Side-chain edits to a minibinder against the methyltransferase TrmO

The binding site on TrmO, the tRNA (N6-threonylcarbamoyladenosine(37)-N6)-methyltransferase of a Deltaproteobacteria bacterium, posed a mixed chemical problem. A binder had to cover aromatic and aliphatic side chains while accommodating both acidic and basic residues nearby. All structures and binding outcomes described here were estimated by computation, and none was measured.

Target sequence: MKFWAKAIGVIHSPFKVPEEAPQQGAWSEAISEIEVFEQFAAGLEGLQGASHILVLYWCHRSSREMLHAKPPHEERPKGVFATRSPHRPNPIALCVAKVLEMKGRTLKVKGLDALDGSPLIDLKPYYRELDALPDDPEST

Starting binder, 83 residues: GPYDDAVDVFDALLDAGKANTKEAFEATAEMLEEAKEELDEEDAEVAQEVIDLILEIANNGLETKTYDKALQLAANLIMQVPN

Predicted complex (target, then binder):
């Protein structure tokens, strides 16, 4: 028996090749469209009015063979799970995006760093209490 | 390999939807027919379903429900085929 995630949509973005994608999506002013397939559109019920969402998507142009990566501004490679490299055994990316508009099965968002055509894996509402860590715990 | 082939098919299917021509959908189906020959039985069954949906579109016109299903299954091939 094989296990796999179901793609639930596709991301349309202005980034056609990897060098066009921003290194950090939060810095981008570009607008992307998240299109949820019709068979999953009912899953969007209740997401109206969300200001931010967590977007999980598949980096389909990335290698699945890397266990190490060298982050930008670091001199040494690290194990891939200690990085945000898309080149990893399961090239799933996580991005927080600002929702600009939701119409039917389509969300227009800002701050998403996905290549055009990236398969959508999942969407979750962003909840500060769950998704943001305290800015200054004593040990930071 | 099968992963790169699945990615190429998925991208071709997106492009075919934009072009919206019988020829583009038929070319995409042919790409997947060729890629299917190297897949195991389970993956080949999914590929065949995608081929059938693409040819339905080519012959009967682009319908959102059919196209969405073809895209979903083509993307699933990316995730399930060997690297």
């Amino acid at each position: 028996m094989k296990f796999w995630a179901k793609a639930i949509g596709v991301i349309h973005s202005p980034f056609k090749v990897p060098e066009e994608a921003p290194q950090q999506g939060a810095w981008s002013e570009a607008i992307s469209e998240i299109e949820v397939f019709e068979q999953f559109a009912a899953g969007l019920e209740g997401l109206q009015g969300a200001s931010h969402i967590l977007v999980l998507y598949w980096c389909h142009r990335s290698s699945r063979e890397m266990l190490h990566a060298k982050p930008p501004h670091e001199e040494r490679p690290k194990g891939v799970f200690a990085t945000r490299s898309p080149h990893r055994p399961n090239p799933i990316a996580l991005c927080v995006a600002k929702v600009l508009e939701m119409k039917g099965r389509t969300l227009k968002v800002k701050g998403l760093d996905a290549l055009d055509g990236s398969p959508l894996i999942d969407l979750k509402p962003y909840y500060r209490e769950l998704d943001a860590l305290p800015d200054d715990p004593e040990s930071t | 390999g099968p992963y790169d082939d699945a990615v190429d098919v998925f991208d071709a299917l997106l492009d075919a939807g934009k072009a919206n021509t019988k020829e583009a959908f038929e070319a995409t189906a042919e790409m997947l027919e060729e890629a299917k020959e190297e897949l195991d039985e389970e993956d080949a069954e999914v590929a065949q379903e995608v081929i059938d949906l693409i040819l339905e579109i080519a012959n009967n016109g682009l319908e959102t429900k059919t196209y969405d299903k073809a895209l979903q299954l083509a993307a699933n091939l990316i995730m399930q085929v060997p690297n």

Binder helix 1 lay against target His60, Arg61, Gly117 and Pro119, while helix 4 covered target Trp4, Phe37, Phe40 and Trp58. Binder Asp40 and Asp43 formed salt bridges with target Lys2. Each mutant was made from, and compared with, the best design at that point, called the template.

1. The Phe10Leu/Gln80Phe mutant was predicted to bind much worse. Binder Phe10 had rested on target Pro119, whereas the smaller leucine only grazed it and Gly117. Phe80 kept the glutamine's contact with target Trp4. Poorer packing at position 10 was a plausible cause, although the two edits were not separated.

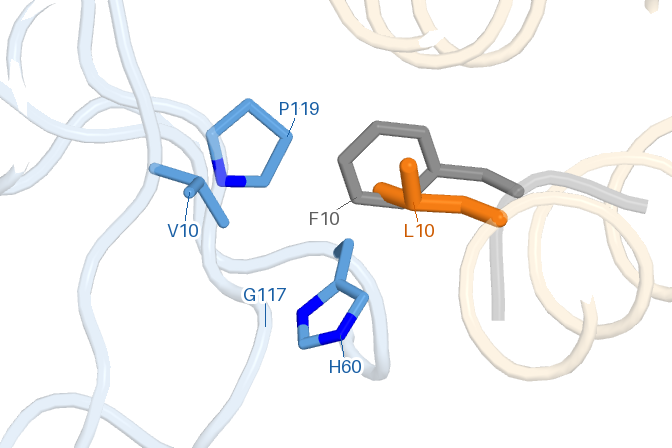
Phe10Leu near target Val10, His60, Gly117 and Pro119, with the old side chain gray, the new one orange and target residues blue. Only one of the repeated predictions is pictured each time, with dashes for its possible hydrogen bonds; the text goes by what most predictions agree on, which may be fewer bonds.

2. Modelled binding fell after Val7Thr/Lys65His. Thr7 retained the valine's packing against target His60 and Arg61 and added a hydrogen bond to the His60 backbone, while the backbone of binder His65 bonded to target Glu38. However, binder Tyr3 lost target Trp58 and Arg64, and binder Met79 lost target Ile121, which may have outweighed the new bonds.

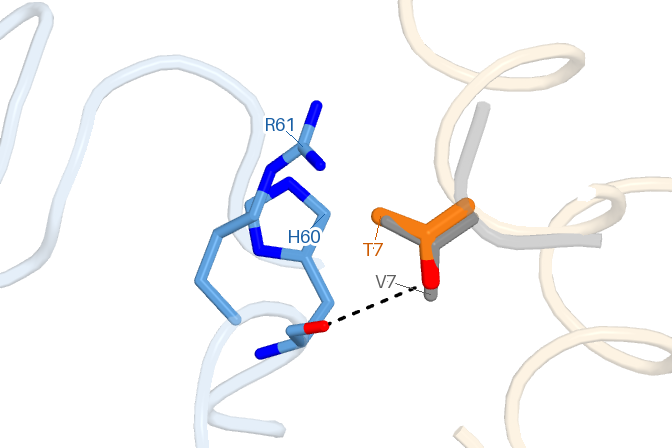
Val7Thr beside target His60 and Arg61.

3. Val7His/Phe10His greatly weakened the predicted interface. His7 kept contact with target His60 but not Arg61, and His10 exchanged packing on target Pro119 for a hydrogen bond to the Gly117 backbone. Binder Tyr3 again lost its contacts. The polar rings appeared to be poor substitutes for the hydrophobic pair.

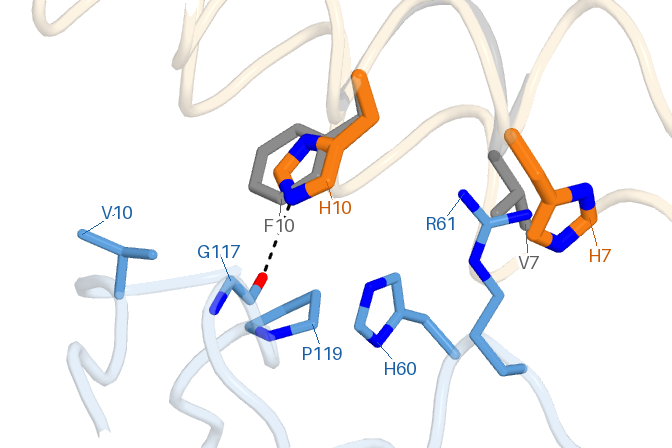
Val7His/Phe10His with target Val10, His60, Arg61, Gly117 and Pro119.

4. The Gln80Arg/Asn83Gln mutant was predicted to bind better and became the template. Arg80, like the glutamine, lay against target Trp4, where a cationic group could interact favorably with the indole ring. Gln83, one methylene longer than asparagine, stayed against target Glu65 and replaced packing on Arg64 with a hydrogen bond to its backbone. Either edit could have supplied the gain.

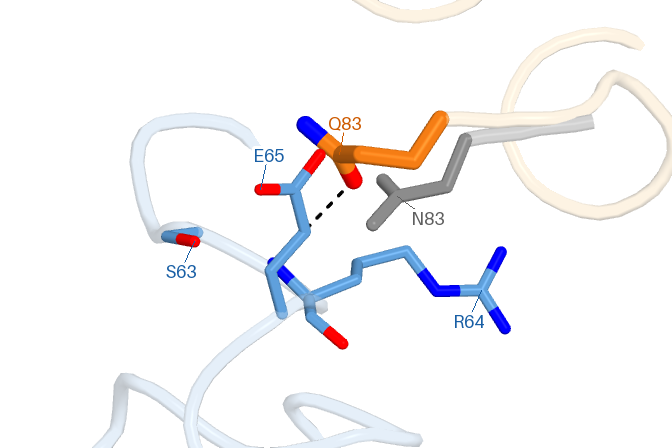
Asn83Gln beside target Ser63, Arg64 and Glu65.

5. Computed binding dropped sharply after Asp68Trp/Leu71Met. Although close to the acidic target residues Glu35 and Glu38, binder Asp68 had formed a salt bridge with target Arg105 and a hydrogen bond to the Glu38 backbone. Tryptophan replaced both bonds with simple packing. Met71 preserved the leucine's contact with target Phe37, so the lost polar interactions were the likelier cause.

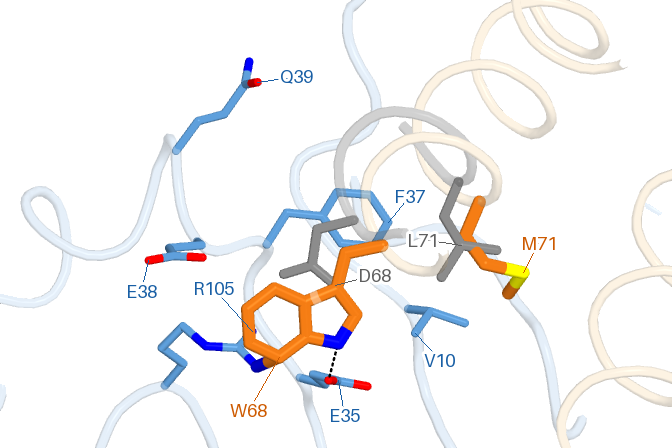
Asp68Trp/Leu71Met with target Glu35, Phe37, Glu38 and Arg105.

6. Asp11Tyr/Ile78Met substantially weakened the modelled interface. Tyr11 hydrogen-bonded to target His60 and the Asp116 backbone, and Met78 packed against target His60 and Pro119, where isoleucine had made only glancing contacts. The aspartate's salt bridge to target Arg61 disappeared, however, as did the packing of binder Phe10 on target Pro119. The bulkier residues may have displaced more valuable contacts.

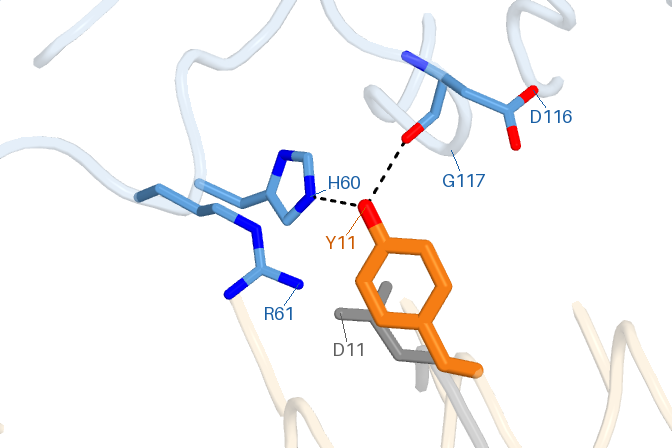
Asp11Tyr among target His60, Arg61, Asp116 and Gly117.

7. The Asp8Leu/Arg80Glu mutant was predicted to bind far worse. Position 8 had no persistent target contact in either template or mutant. Glu80 gave up the arginine's contact with target Trp4 and formed a salt bridge with target Lys2. That charge pair apparently did not compensate for leaving the indole and for contacts lost by binder Tyr3 and Phe10.

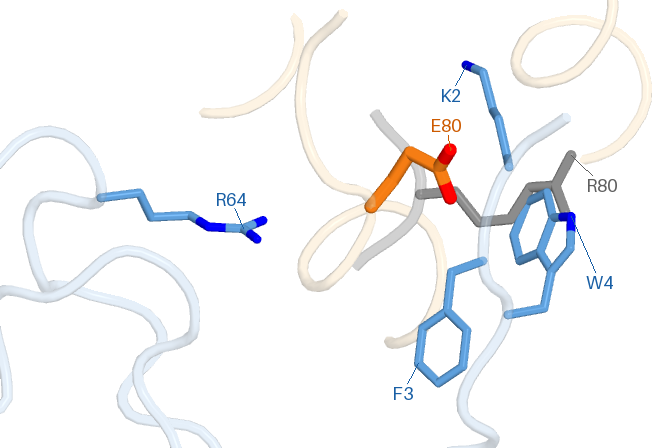
Arg80Glu with target Lys2, Phe3, Trp4 and Arg64.

8. Modelled binding declined after Leu71Lys. Lysine kept the leucine's contact with target Phe37 and added a salt bridge to Glu35. On helix 1, however, binder Tyr3 lost target Trp58 and Arg64, and binder Phe10 lost target Pro119, suggesting that the local gain came at the expense of fit elsewhere.

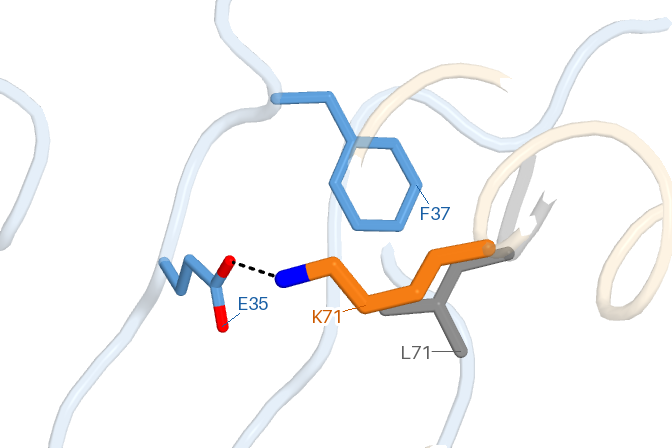
Leu71Lys beside target Glu35 and Phe37.

9. Glu42Gln/Val81Gly markedly weakened the computed interface. Before and after editing, position 42 only brushed target Lys2 and position 81 only brushed target Arg64. Binder Gln83 lost target Glu65, but the contacts did not explain so large a decline. Glycine may have loosened the end of helix 4.

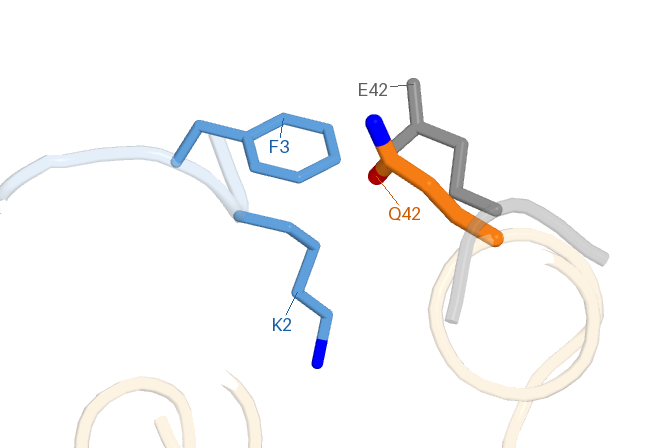
Glu42Gln near target Lys2 and Phe3.

10. The Gln72Pro/Arg80Leu mutant was predicted to bind worse. Binder Gln72 had touched both target Phe37 and Phe40, whereas proline reached only Phe37 and, lacking a backbone amide hydrogen, may have distorted helix 4. Leu80 stayed on target Trp4 and also touched Lys2, but offered the indole no positive charge.

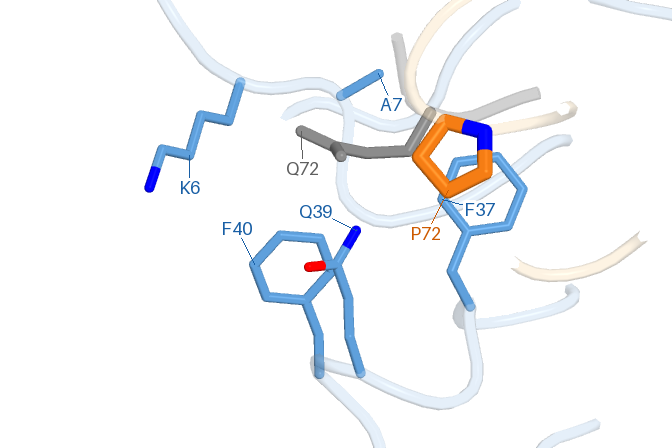
Gln72Pro with target Phe37, Gln39 and Phe40.

11. Computed binding fell steeply after Asp43Phe/Ile78Glu. Phe43 traded a salt bridge with target Lys2 for packing on Trp4. Glu78 engaged target Trp58 and His60 more closely than isoleucine had and hydrogen-bonded to Trp58, while binder Tyr3 lost its own bond to that residue. Breaking an ion pair and partly burying a carboxylate could each have been costly.

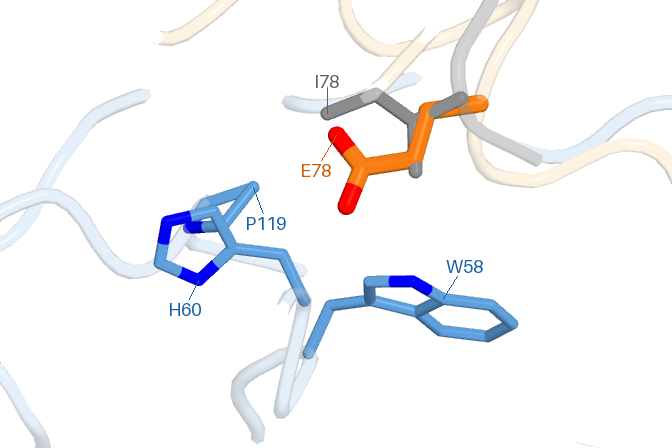
Ile78Glu among target Trp58, His60 and Pro119.

12. Tyr3Trp/Val7Ser weakened the predicted interface. Binder Tyr3 had hydrogen-bonded to target Trp58 and leaned on Arg64, whereas tryptophan, larger and without the hydroxyl, found no stable contact. Ser7 kept the valine's contact with target His60, bonded to its backbone and touched Arg61, which seemingly did not make up the loss.

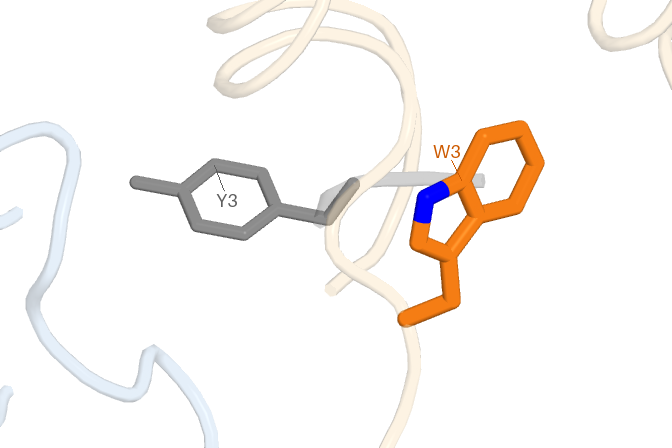
Tyr3Trp, with the old binder overlaid on the new pose and no target residue near enough to draw.

13. The Phe10Tyr/Leu71Lys mutant was predicted to bind better and became the template. Tyr10 kept an aromatic ring on target Pro119, exchanged contact with target Val10 for His60 and Gly117, and hydrogen-bonded to the Gly117 backbone. Lys71 again paired with target Glu35. Because Leu71Lys alone had been unfavorable on the same template, the gain pointed to tyrosine, which added a polar bond while preserving ring packing. Whether lysine helped in its presence remained unknown.

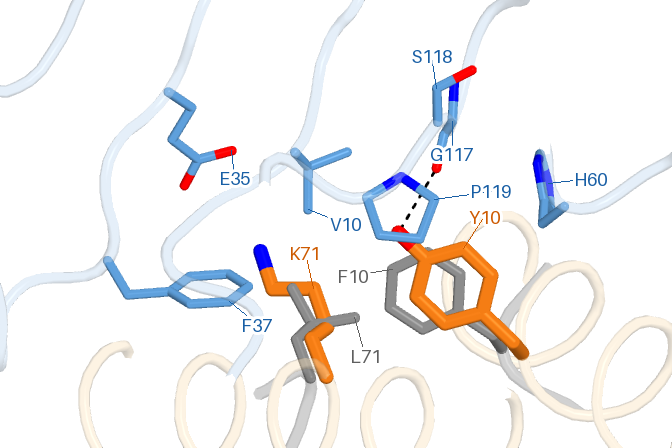
Phe10Tyr/Leu71Lys with target Glu35, Phe37, His60, Gly117 and Pro119.

14. Modelled binding decreased after Asp68Gln/Ile78Val. Gln68 retained contact with target Phe37 and the Glu38 backbone and removed the close approach of like charges, but forfeited the salt bridge to target Arg105. The shorter Val78 scarcely reached target His60, against which isoleucine had packed. Either loss could have outweighed the reduced repulsion.

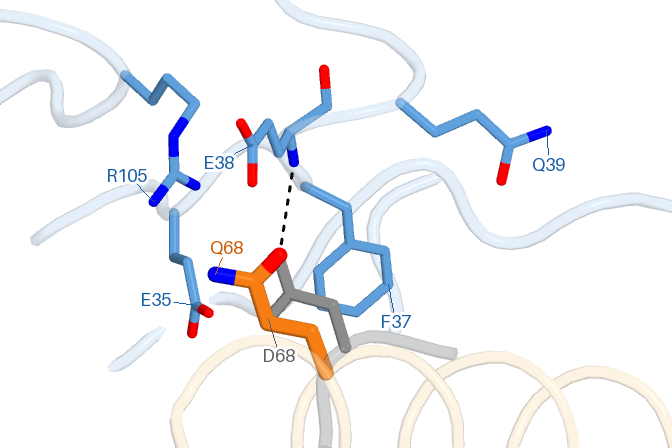
Asp68Gln with target Glu35, Phe37, Glu38 and Arg105.

15. Asn76Glu strengthened the predicted interface and was carried into the template. Glutamate preserved the asparagine's packing on target Trp4 and its hydrogen bond to the Ala7 backbone, and also reached target Lys6. Its greater length and a negative charge near that lysine probably helped, although no salt bridge was seen.

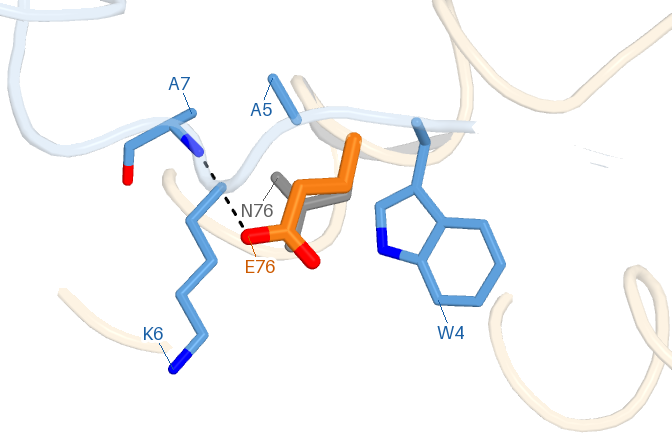
Asn76Glu beside target Trp4, Ala5, Lys6 and Ala7.

16. The Tyr10Arg/Arg80His mutant was predicted to bind much worse. Arg10 only skimmed target Val10 and Gly117, losing the tyrosine's packing and hydrogen bond, while His80 remained on target Trp4. As in mutants 1 and 3, a large decline accompanied removal of the six-membered ring at binder position 10, though each case included a second edit.

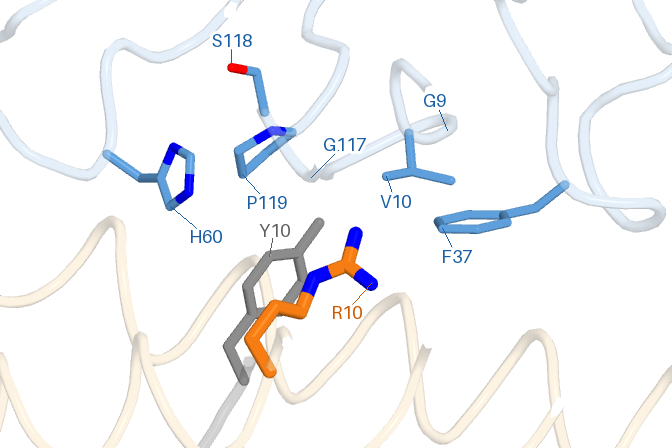
Tyr10Arg with target Val10, His60, Gly117 and Pro119.

17. Computed binding moved downward after Arg80Gln. Restoring the starting glutamine removed a positive charge near target Lys2, but the side chain left Trp4 and only grazed Lys2 and Phe3. This single edit suggested that arginine's contact with the indole was worth the repulsion, and that it had contributed to the gain in mutant 4.

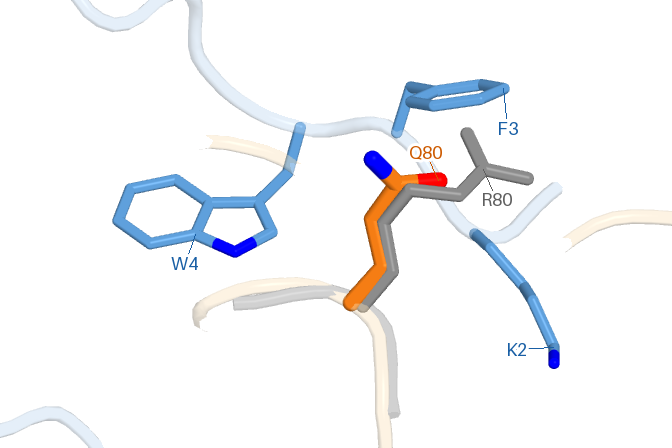
Arg80Gln near target Lys2, Phe3 and Trp4.

The best design was mutant 15, which carried Phe10Tyr/Leu71Lys/Asn76Glu/Gln80Arg/Asn83Gln. Its interface was modelled with confidence, and it was predicted to bind far better than the starting design.

Final sequence: GPYDDAVDVYDALLDAGKANTKEAFEATAEMLEEAKEELDEEDAEVAQEVIDLILEIANNGLETKTYDKAKQLAAELIMRVPQ

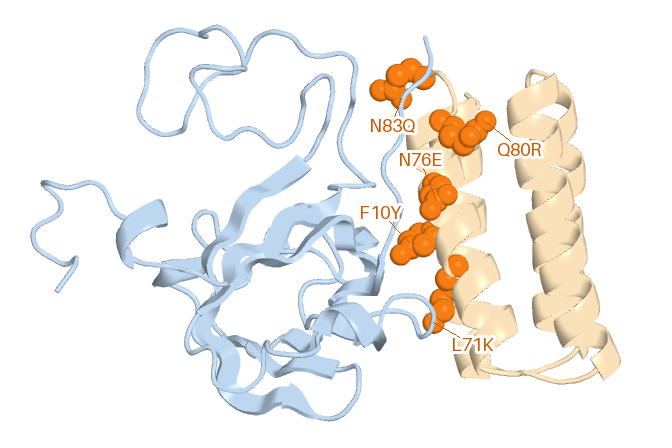
The final complex, with the target pale blue, the binder pale orange and side chains that differ from the start as orange spheres.

Overall, the predictions favored a binder that added polar interactions while preserving its packing. The best-supported choices were tyrosine at position 10 against target Pro119 and the Gly117 backbone, glutamate at 76 beside target Trp4 and Lys6, and arginine at 80 on target Trp4. Paired edits suggested, less firmly, keeping binder Tyr3, Val7, Gln72 and Ile78, together with aspartates at 11, 43 and 68 opposite target Arg61, Lys2 and Arg105, respectively. Binder Met79 supplied hydrophobic contact with target Trp58 and Ile121 but was never varied. The predictions disfavored mutants that gave up those salt bridges, placed leucine, histidine or arginine at position 10, or put proline within helix 4 or glycine just after it. A new hydrogen bond or ion pair generally brought no predicted benefit when binder Tyr3 lost its contacts or position 10 left target Pro119.